# Mutating an antibody against an Alloprevotella DUF4369 protein

The target is a DUF4369 domain-containing protein from Alloprevotella: MRVFTTLLLLLISHSINAQQPFKGKFYSKSNHITLVLDLYESSIEVPGYSFLGKMNGYMKGNSSGDLYGVWLIVTHKVQANKATLRFVNDIGADTQEVEFTINSDGTYSYKAIGKNFIKKAIGRRLESIPALLKFELIGD

The starting antibody Fv, with heavy (HC) and light (LC) chains each numbered sequentially: VH: QVQLVQSGAEVKKPGASVKVSCKASGYTFTKHFLHWVRQAPGQGLEWMGYIYPDVGFTKYNEKFKGKATMTSDTSASTAYMELSSLRSDDTAVYYCARLGRGKTPYLYWGQGTTVTVSS VL: DIVMTQSPSTLSASVGDRVTITCKASQSIGSFLAWYQQKPGKAPKLLISDASSLQSGVPSRFSGSGSGTEFTLTISSLQPDDFATYFCQQAHSSPTTFGQGTKLEIK

Structure prediction before any mutation:
Amino acid sequence: MRVFTTLLLLLISHSINAQQPFKGKFYSKSNHITLVLDLYESSIEVPGYSFLGKMNGYMKGNSSGDLYGVWLIVTHKVQANKATLRFVNDIGADTQEVEFTINSDGTYSYKAIGKNFIKKAIGRRLESIPALLKFELIGD
Amino acid sequence: QVQLVQSGAEVKKPGASVKVSCKASGYTFTKHFLHWVRQAPGQGLEWMGYIYPDVGFTKYNEKFKGKATMTSDTSASTAYMELSSLRSDDTAVYYCARLGRGKTPYLYWGQGTTVTVSS
Amino acid sequence: DIVMTQSPSTLSASVGDRVTITCKASQSIGSFLAWYQQKPGKAPKLLISDASSLQSGVPSRFSGSGSGTEFTLTISSLQPDDFATYFCQQAHSSPTTFGQGTKLEIK
Repeated sequence: MRVFTTLLLLLISHSINAQQPFKGKFYSKSNHITLVLDLYESSIEVPGYSFLGKMNGYMKGNSSGDLYGVWLIVTHKVQANKATLRFVNDIGADTQEVEFTINSDGTYSYKAIGKNFIKKAIGRRLESIPALLKFELIGD
Repeated sequence: QVQLVQSGAEVKKPGASVKVSCKASGYTFTKHFLHWVRQAPGQGLEWMGYIYPDVGFTKYNEKFKGKATMTSDTSASTAYMELSSLRSDDTAVYYCARLGRGKTPYLYWGQGTTVTVSS
Repeated sequence: DIVMTQSPSTLSASVGDRVTITCKASQSIGSFLAWYQQKPGKAPKLLISDASSLQSGVPSRFSGSGSGTEFTLTISSLQPDDFATYFCQQAHSSPTTFGQGTKLEIK
């Protein structure tokens, strides 16, 4: 009887749900950029590019003036409160390394690593988006 | 001057395997998705999957999971597709193909590799 | 999977004719539709992307139209070089799928 009680407590302890902080829909209000993630399984359909199959996520703007194109995650690595992501554009020709970090206030910091290849359209030309962005989780 | 040059025709017996190659030139091989598409005799085209060679990222049509294995050798700018446990209904022309800029359709095609599986 | 159905399967026509080939999707694919030409022993050649965008170097006698579930490829004045098999492709959902083909033959 005591062994069964101890085993039950152990099973209850082992069934605690893991928090998945790098899963959901994230939004940068100031930049009008959406980042949709699931770094725990390839579950994400990419709008307009679903024929590429399910992925770990994508990033896009509300318009080309916010972010030009759609950027797809092809690798990821999670270490504690930080995810290192590699984005490629929709044809794979350009890549961007990004660190995506959970802040103490529950917001997320996005930091482009190295040269910043992700652009927005300003009139007829392309300019880099900010290398540092702030995101809030807005859904799952 | 994007070119995709595939390996030559293969004749195989049921149960064997085959490895088709696709050598790319005229672009940065590692920075583009490369797709595989087959065409059985007298039939339409059928998408098999793709590889992103930089990191070896692959996606397969569910129909070909366990049948096809897509790999690449980045130092040789060459993609490979291996078909295992060949059956007669694997007889087809196998193409490698790359997307064009902007829109996602296949602009660049290899010449095709005929694989014939017969007793 | 999205099934792409072409009609007709075979079309006989003469040089100078106007021909129309139809492609129907089993569900809406927006405008994510491409058309290819294929000659015997050759790889497919992209003609039209995004339902109606003519590829560079493709003669202007080729045109595409449609959205949602029904699409057409039109050749306004058939030339000898146009006798081939034509395929549509949806690029909306994975897996990408192709129509069964329309063989355009000389009459």

All structures and binding outcomes here are predicted, not measured.

## Mutant 1: HC Tyr52 to Phe

The first mutation puts phenylalanine in place of HC Tyr52, which rests against target Val88 and Gly92 and hydrogen bonds to the Gly92 backbone. My read on the prediction: probably a gain in affinity, making this the best design so far.

The ring keeps Val88 and trades Gly92 for Thr95, while HC Lys103 picks up target Gly48. This partly hydrophobic spot may suit a plain ring better than one with a hydroxyl to accommodate.

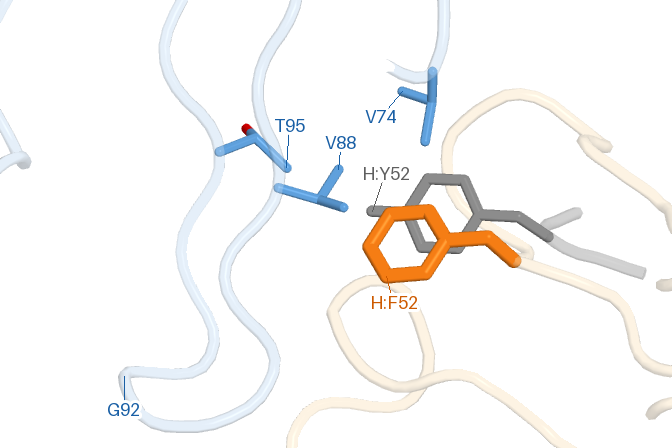
Phenylalanine (orange) in place of HC Tyr52 (gray), with target Val74, Val88, Gly92 and Thr95 in blue. Dashes in these pictures mark polar contacts in a single prediction; the text counts only contacts that most of the models share.

## Mutant 2: HC Phe52 to Trp, HC Lys103 to Glu, LC Ser93 to Thr

Tryptophan goes in place of HC Phe52, glutamate in place of HC Lys103, and threonine in place of LC Ser93. On the target, the phenylalanine contacts Val88 and Thr95, the lysine lies against Gly48 and Tyr49, and the serine grazes Ser50 and Phe51. This mutant shows greatly reduced predicted binding and is dropped.

Tryptophan keeps both partners, but glutamate only brushes Tyr49. Threonine gains a backbone hydrogen bond with Ser50 as LC Ser94 loses its own. Either loss could matter, as could the larger ring.

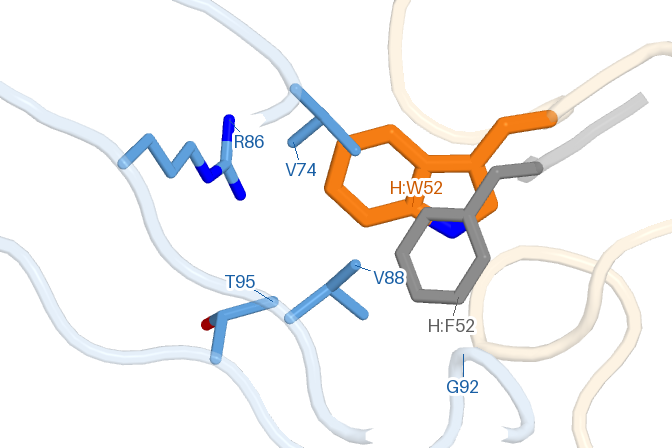
Tryptophan in place of HC Phe52, with target Val74, Arg86, Val88, Gly92 and Thr95.

## Mutant 3: HC Phe57 to Leu, HC Leu99 to Trp, HC Gly100 to Gln

This mutant has leucine in place of HC Phe57, which contacts target Met55 and Val74, and tryptophan in place of HC Leu99, which meets target Phe51. It also has glutamine in place of HC Gly100, which has no steady partner. The combination appears detrimental to predicted binding and is set aside.

Leucine hardly reaches Met55 and Val74, and the other two add no partners. HC Phe52 also loses target Thr95, and HC Lys103 loses Gly48 and Tyr49. Thinner packing is a plausible cause.

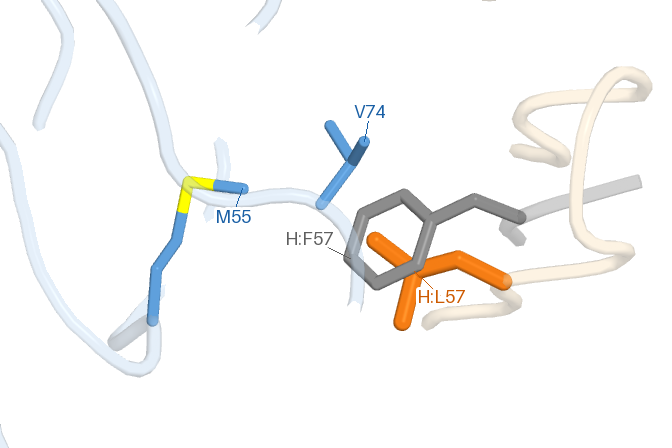
Leucine in place of HC Phe57, with target Met55 and Val74.

## Mutant 4: LC Ser93 to Arg

Arginine goes in place of LC Ser93, which skims target Ser50 and Phe51. What this does to predicted binding is leave it about as is, so serine stays.

Arginine forms a salt bridge with target Glu45 and a hydrogen bond to Ser50. Elsewhere, HC Gly102 gains a backbone hydrogen bond with target Asp90, and HC Phe57 loses Met55. The new polar bonds may only offset the lost packing and the cost of shedding water.

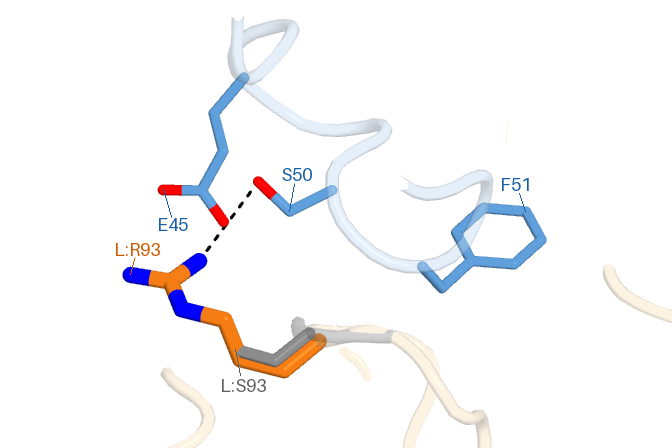
Arginine in place of LC Ser93, with target Glu45, Ser50 and Phe51.

## Mutant 5: HC His35 to Ala, HC Gly102 to Glu, LC Ser93 to Gln

Here alanine stands in place of HC His35, glutamate in place of HC Gly102, and glutamine in place of LC Ser93. All three originals touch the target lightly: histidine at Phe51 and Leu52, glycine at Ile91, serine at Ser50 and Phe51. In this binder, the trio reduces predicted binding and is not kept.

Alanine and glutamate make no lasting contact, glutamine remains marginal, and HC Lys103 loses target Gly48. Removing histidine might leave a cavity, or target Asp90 might repel the glutamate, but the effects can't be separated.

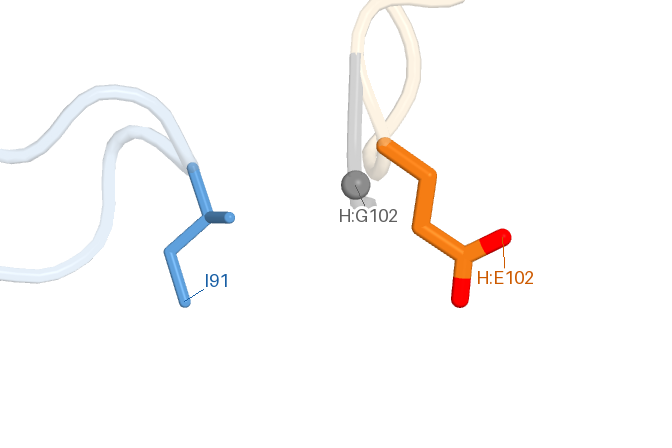
Glutamate in place of HC Gly102, with target Ile91.

## Mutant 6: HC Thr104 to Gly, LC Ala91 to Trp

Next come glycine in place of HC Thr104, which has no stable target contact, and tryptophan in place of LC Ala91, which sits against target Phe51. Predicted call: enhances binding. Both mutations join the best design so far.

Tryptophan also meets Phe51, and LC His92 gains a backbone hydrogen bond with that residue. Glycine has no steady partner, and HC Lys103 loses target Gly48. A broad aromatic ring probably covers Phe51 better than a methyl group, though glycine may help by relaxing its loop.

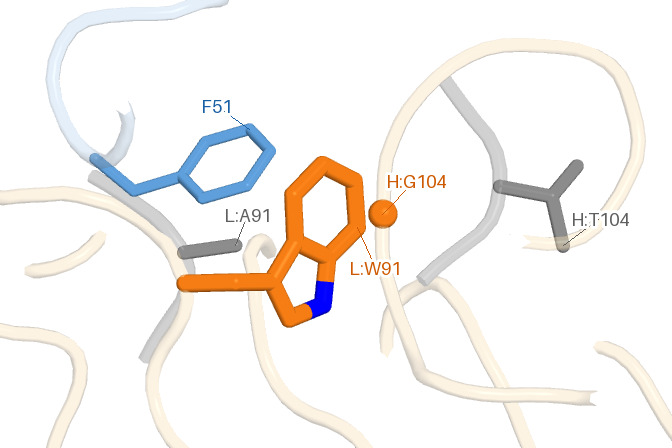
Tryptophan in place of LC Ala91 and glycine in place of HC Thr104, with target Phe51.

## Mutant 7: HC Phe33 to Tyr, HC Lys103 to Leu

Tyrosine goes in place of HC Phe33, which nestles among target Leu52, Leu72 and Val88, and leucine in place of HC Lys103, now without a steady partner. My read on the prediction: probably a large loss in affinity. Neither is kept.

The model finds no reliable bound arrangement, so there are no new contacts to interpret. Burying a hydroxyl among three hydrophobic side chains could be costly, but the leucine may share responsibility.

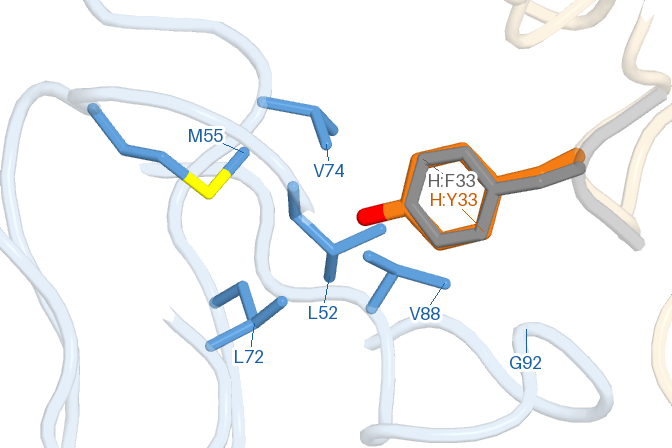
Tyrosine in place of HC Phe33, with target residues including Leu52, Leu72 and Val88.

## Mutant 8: LC Ser93 to Trp, LC Ser94 to Asp

This pair puts tryptophan in place of LC Ser93 and aspartate in place of LC Ser94. The first serine grazes target Ser50 and Phe51, while the second bonds backbone to backbone with Ser50 and leans on Phe51. The mutant shows sharply reduced predicted binding, so both serines stay.

The antibody can't be placed on the target with confidence. Since LC position 93 tolerates a long arginine, I suspect the charged aspartate beside Phe51, although a rigid tryptophan could also interfere.

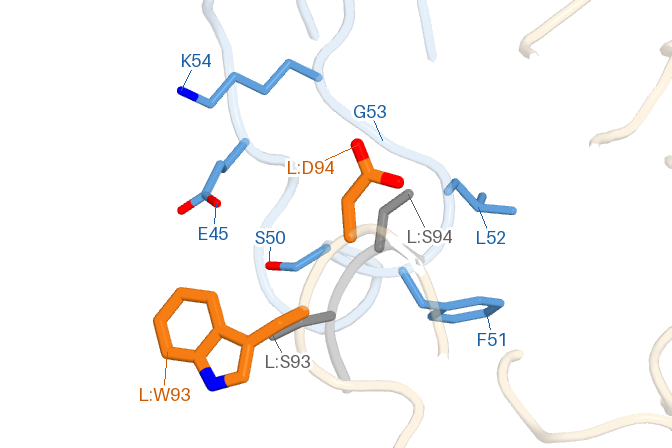
Aspartate in place of LC Ser94 and tryptophan in place of LC Ser93, with target Glu45 and Ser50 through Lys54.

## Mutant 9: HC Asp54 to Glu

Glutamate goes in place of HC Asp54, which forms a salt bridge with target Arg86. The mutation appears beneficial to predicted binding and is carried forward.

Glutamate preserves the bridge and also reaches target Thr95, adding packing and a hydrogen bond, while HC Val55 loses contact with Arg86. One extra methylene seems to let the same charge serve two partners.

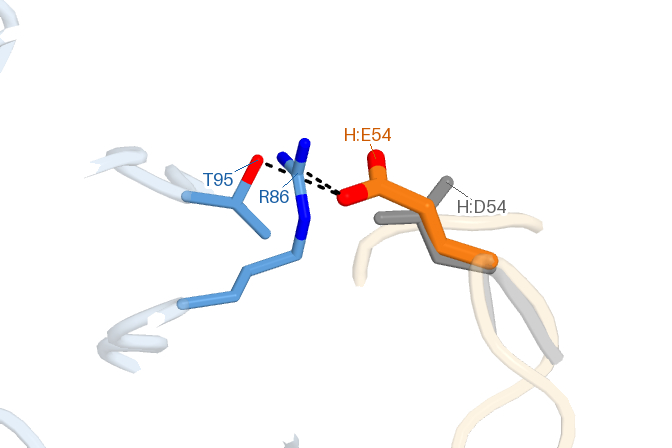
Glutamate in place of HC Asp54, with target Arg86 and Thr95.

## Mutant 10: HC Leu99 to Arg, HC Pro105 to Val, LC His92 to Tyr

This mutant has arginine in place of HC Leu99, valine in place of HC Pro105, and tyrosine in place of LC His92. Leucine contacts target Phe51, histidine shares a backbone hydrogen bond with it, and proline has no steady partner. What the set does to predicted binding is strengthen it, giving a new best design so far.

Arginine retains Phe51 and adds a salt bridge with target Asp90. Valine finds no partner, tyrosine only skims Ser50 and Phe51, and LC Phe32 loses target Gly48. Arginine's hydrocarbon stem and charged tip plausibly outweigh those losses, though it is never tested alone.

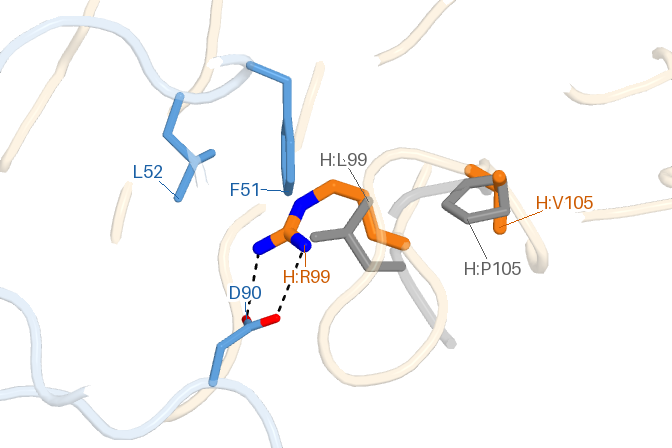
Arginine in place of HC Leu99 and valine in place of HC Pro105, with target Phe51, Leu52 and Asp90.

## Mutant 11: LC Trp91 to Ala

Alanine goes in place of LC Trp91, which lies against target Phe51. In this binder, the mutation reduces predicted binding, so tryptophan stays.

Alanine scarcely reaches Phe51. This single change isolates the tryptophan's contribution and supports the idea that its broad ring matters.

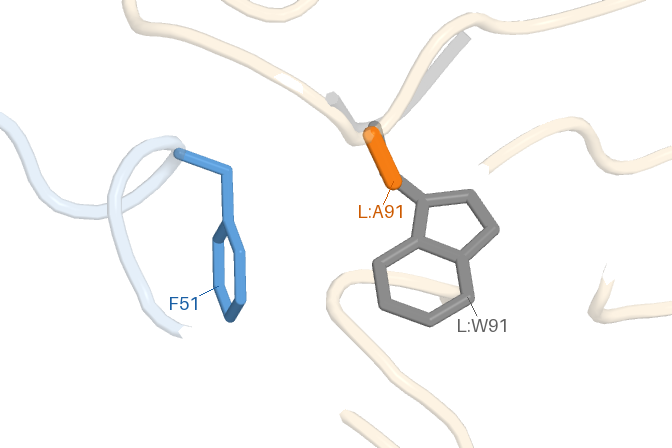
Alanine in place of LC Trp91, with target Phe51.

## Mutant 12: LC Ser94 to Arg

Now arginine stands in place of LC Ser94, which bonds to the target's Ser50 backbone and touches Phe51. Predicted call: reduces binding. Serine is retained.

Arginine keeps both interactions and adds target Gly53, so the contacts don't explain the loss. The site may simply prefer a small, neutral residue.

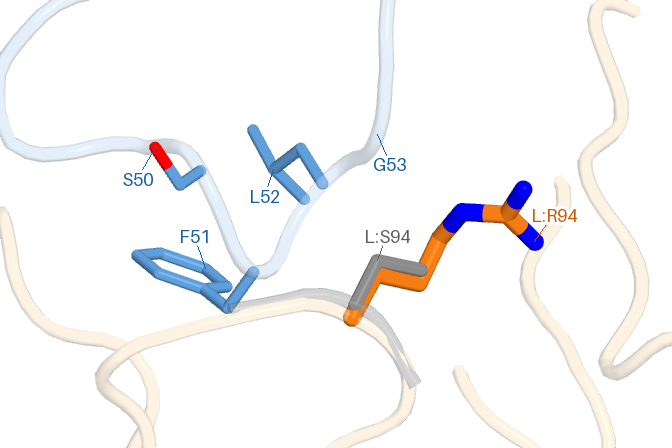
Arginine in place of LC Ser94, with target Ser50, Phe51, Leu52 and Gly53.

## Mutant 13: HC Phe33 to Pro, LC Trp91 to Asp

Proline goes in place of HC Phe33, which contacts target Leu52, Leu72 and Val88, and aspartate in place of LC Trp91, the partner of target Phe51. My read on the prediction: probably a steep loss in affinity. The best design so far stands.

No dependable model of the complex emerges. Removing both rings likely strips away hydrophobic packing, and proline may also distort its loop.

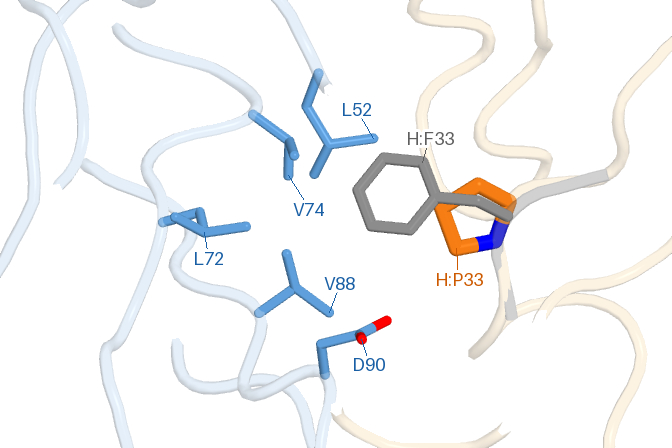
Proline in place of HC Phe33, overlaid on the earlier design's pose, with target Leu52, Leu72, Val74, Val88 and Asp90.

## Mutant 14: HC Lys31 to Gln, HC Arg101 to Gly, LC Ser94 to Thr

Glutamine goes in place of HC Lys31, glycine in place of HC Arg101, and threonine in place of LC Ser94. On the target, lysine touches Ala93 and hydrogen bonds to Thr95, while serine engages Ser50 and Phe51. Arginine rests on Ile91 and hydrogen bonds to its backbone and to Tyr68. The mutant shows much weaker predicted binding and is dropped.

Glutamine keeps only Ala93, and glycine loses all of arginine's contacts. Threonine retains serine's partners and adds Gly53, while HC Lys103 gains target Tyr49 and Phe51. The missing hydrogen bonds may dominate, though no mutation is isolated.

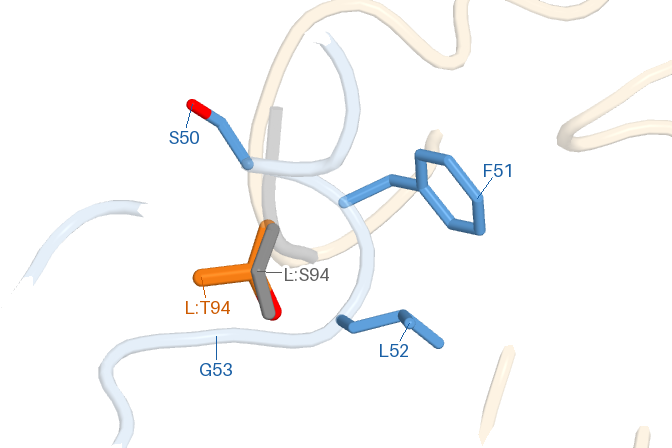
Threonine in place of LC Ser94, with target Ser50, Phe51, Leu52 and Gly53.

## The resulting design

Mutant 10 is the overall best, with a confidently modelled interface and far better predicted binding than the start. It carries HC Phe52, Glu54, Arg99, Gly104 and Val105, plus LC Trp91 and Tyr92.

Its sequence: VH: QVQLVQSGAEVKKPGASVKVSCKASGYTFTKHFLHWVRQAPGQGLEWMGYIFPEVGFTKYNEKFKGKATMTSDTSASTAYMELSSLRSDDTAVYYCARRGRGKGVYLYWGQGTTVTVSS VL: DIVMTQSPSTLSASVGDRVTITCKASQSIGSFLAWYQQKPGKAPKLLISDASSLQSGVPSRFSGSGSGTEFTLTISSLQPDDFATYFCQQWYSSPTTFGQGTKLEIK

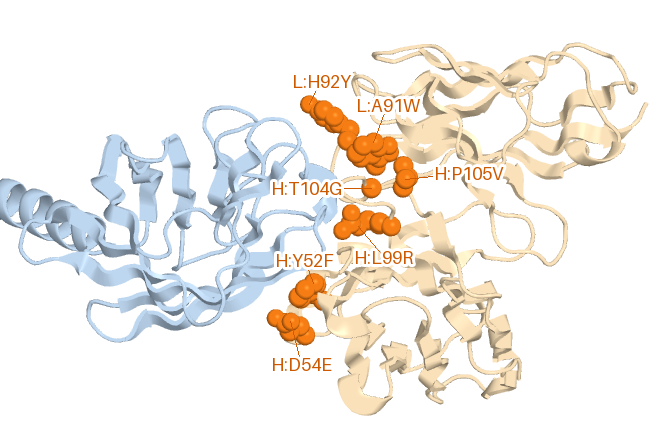
The whole final complex, with the target pale blue, the binder pale orange and side chains that differ from the start as orange spheres.

## What this target wants

The predictions favor aromatic side chains on the target's hydrophobic surface: HC Phe33 against Leu52, Leu72 and Val88, HC Phe52 against Val74 and Val88, HC Phe57 against Met55 and Val74, and LC Trp91 against Phe51.

Around these, they favor long charged residues that both pack and bond: HC Glu54 with target Arg86 and Thr95, HC Arg99 with Phe51 and Asp90, HC Arg101 with Tyr68 and Ile91, and HC Lys31 with Ala93 and Thr95. HC Tyr50, HC Lys59 and the small LC Ser94 hold the target's backbone at Leu52, Lys54 and Ser50, respectively.

Single mutations argue against tyrosine at HC 52, the shorter aspartate at HC 54, alanine at LC 91 and arginine at LC 94. Combined mutations suggest, less directly, leaving HC Phe33, Phe57 and Arg101 alone. An added contact, even a salt bridge, does not by itself improve predicted binding.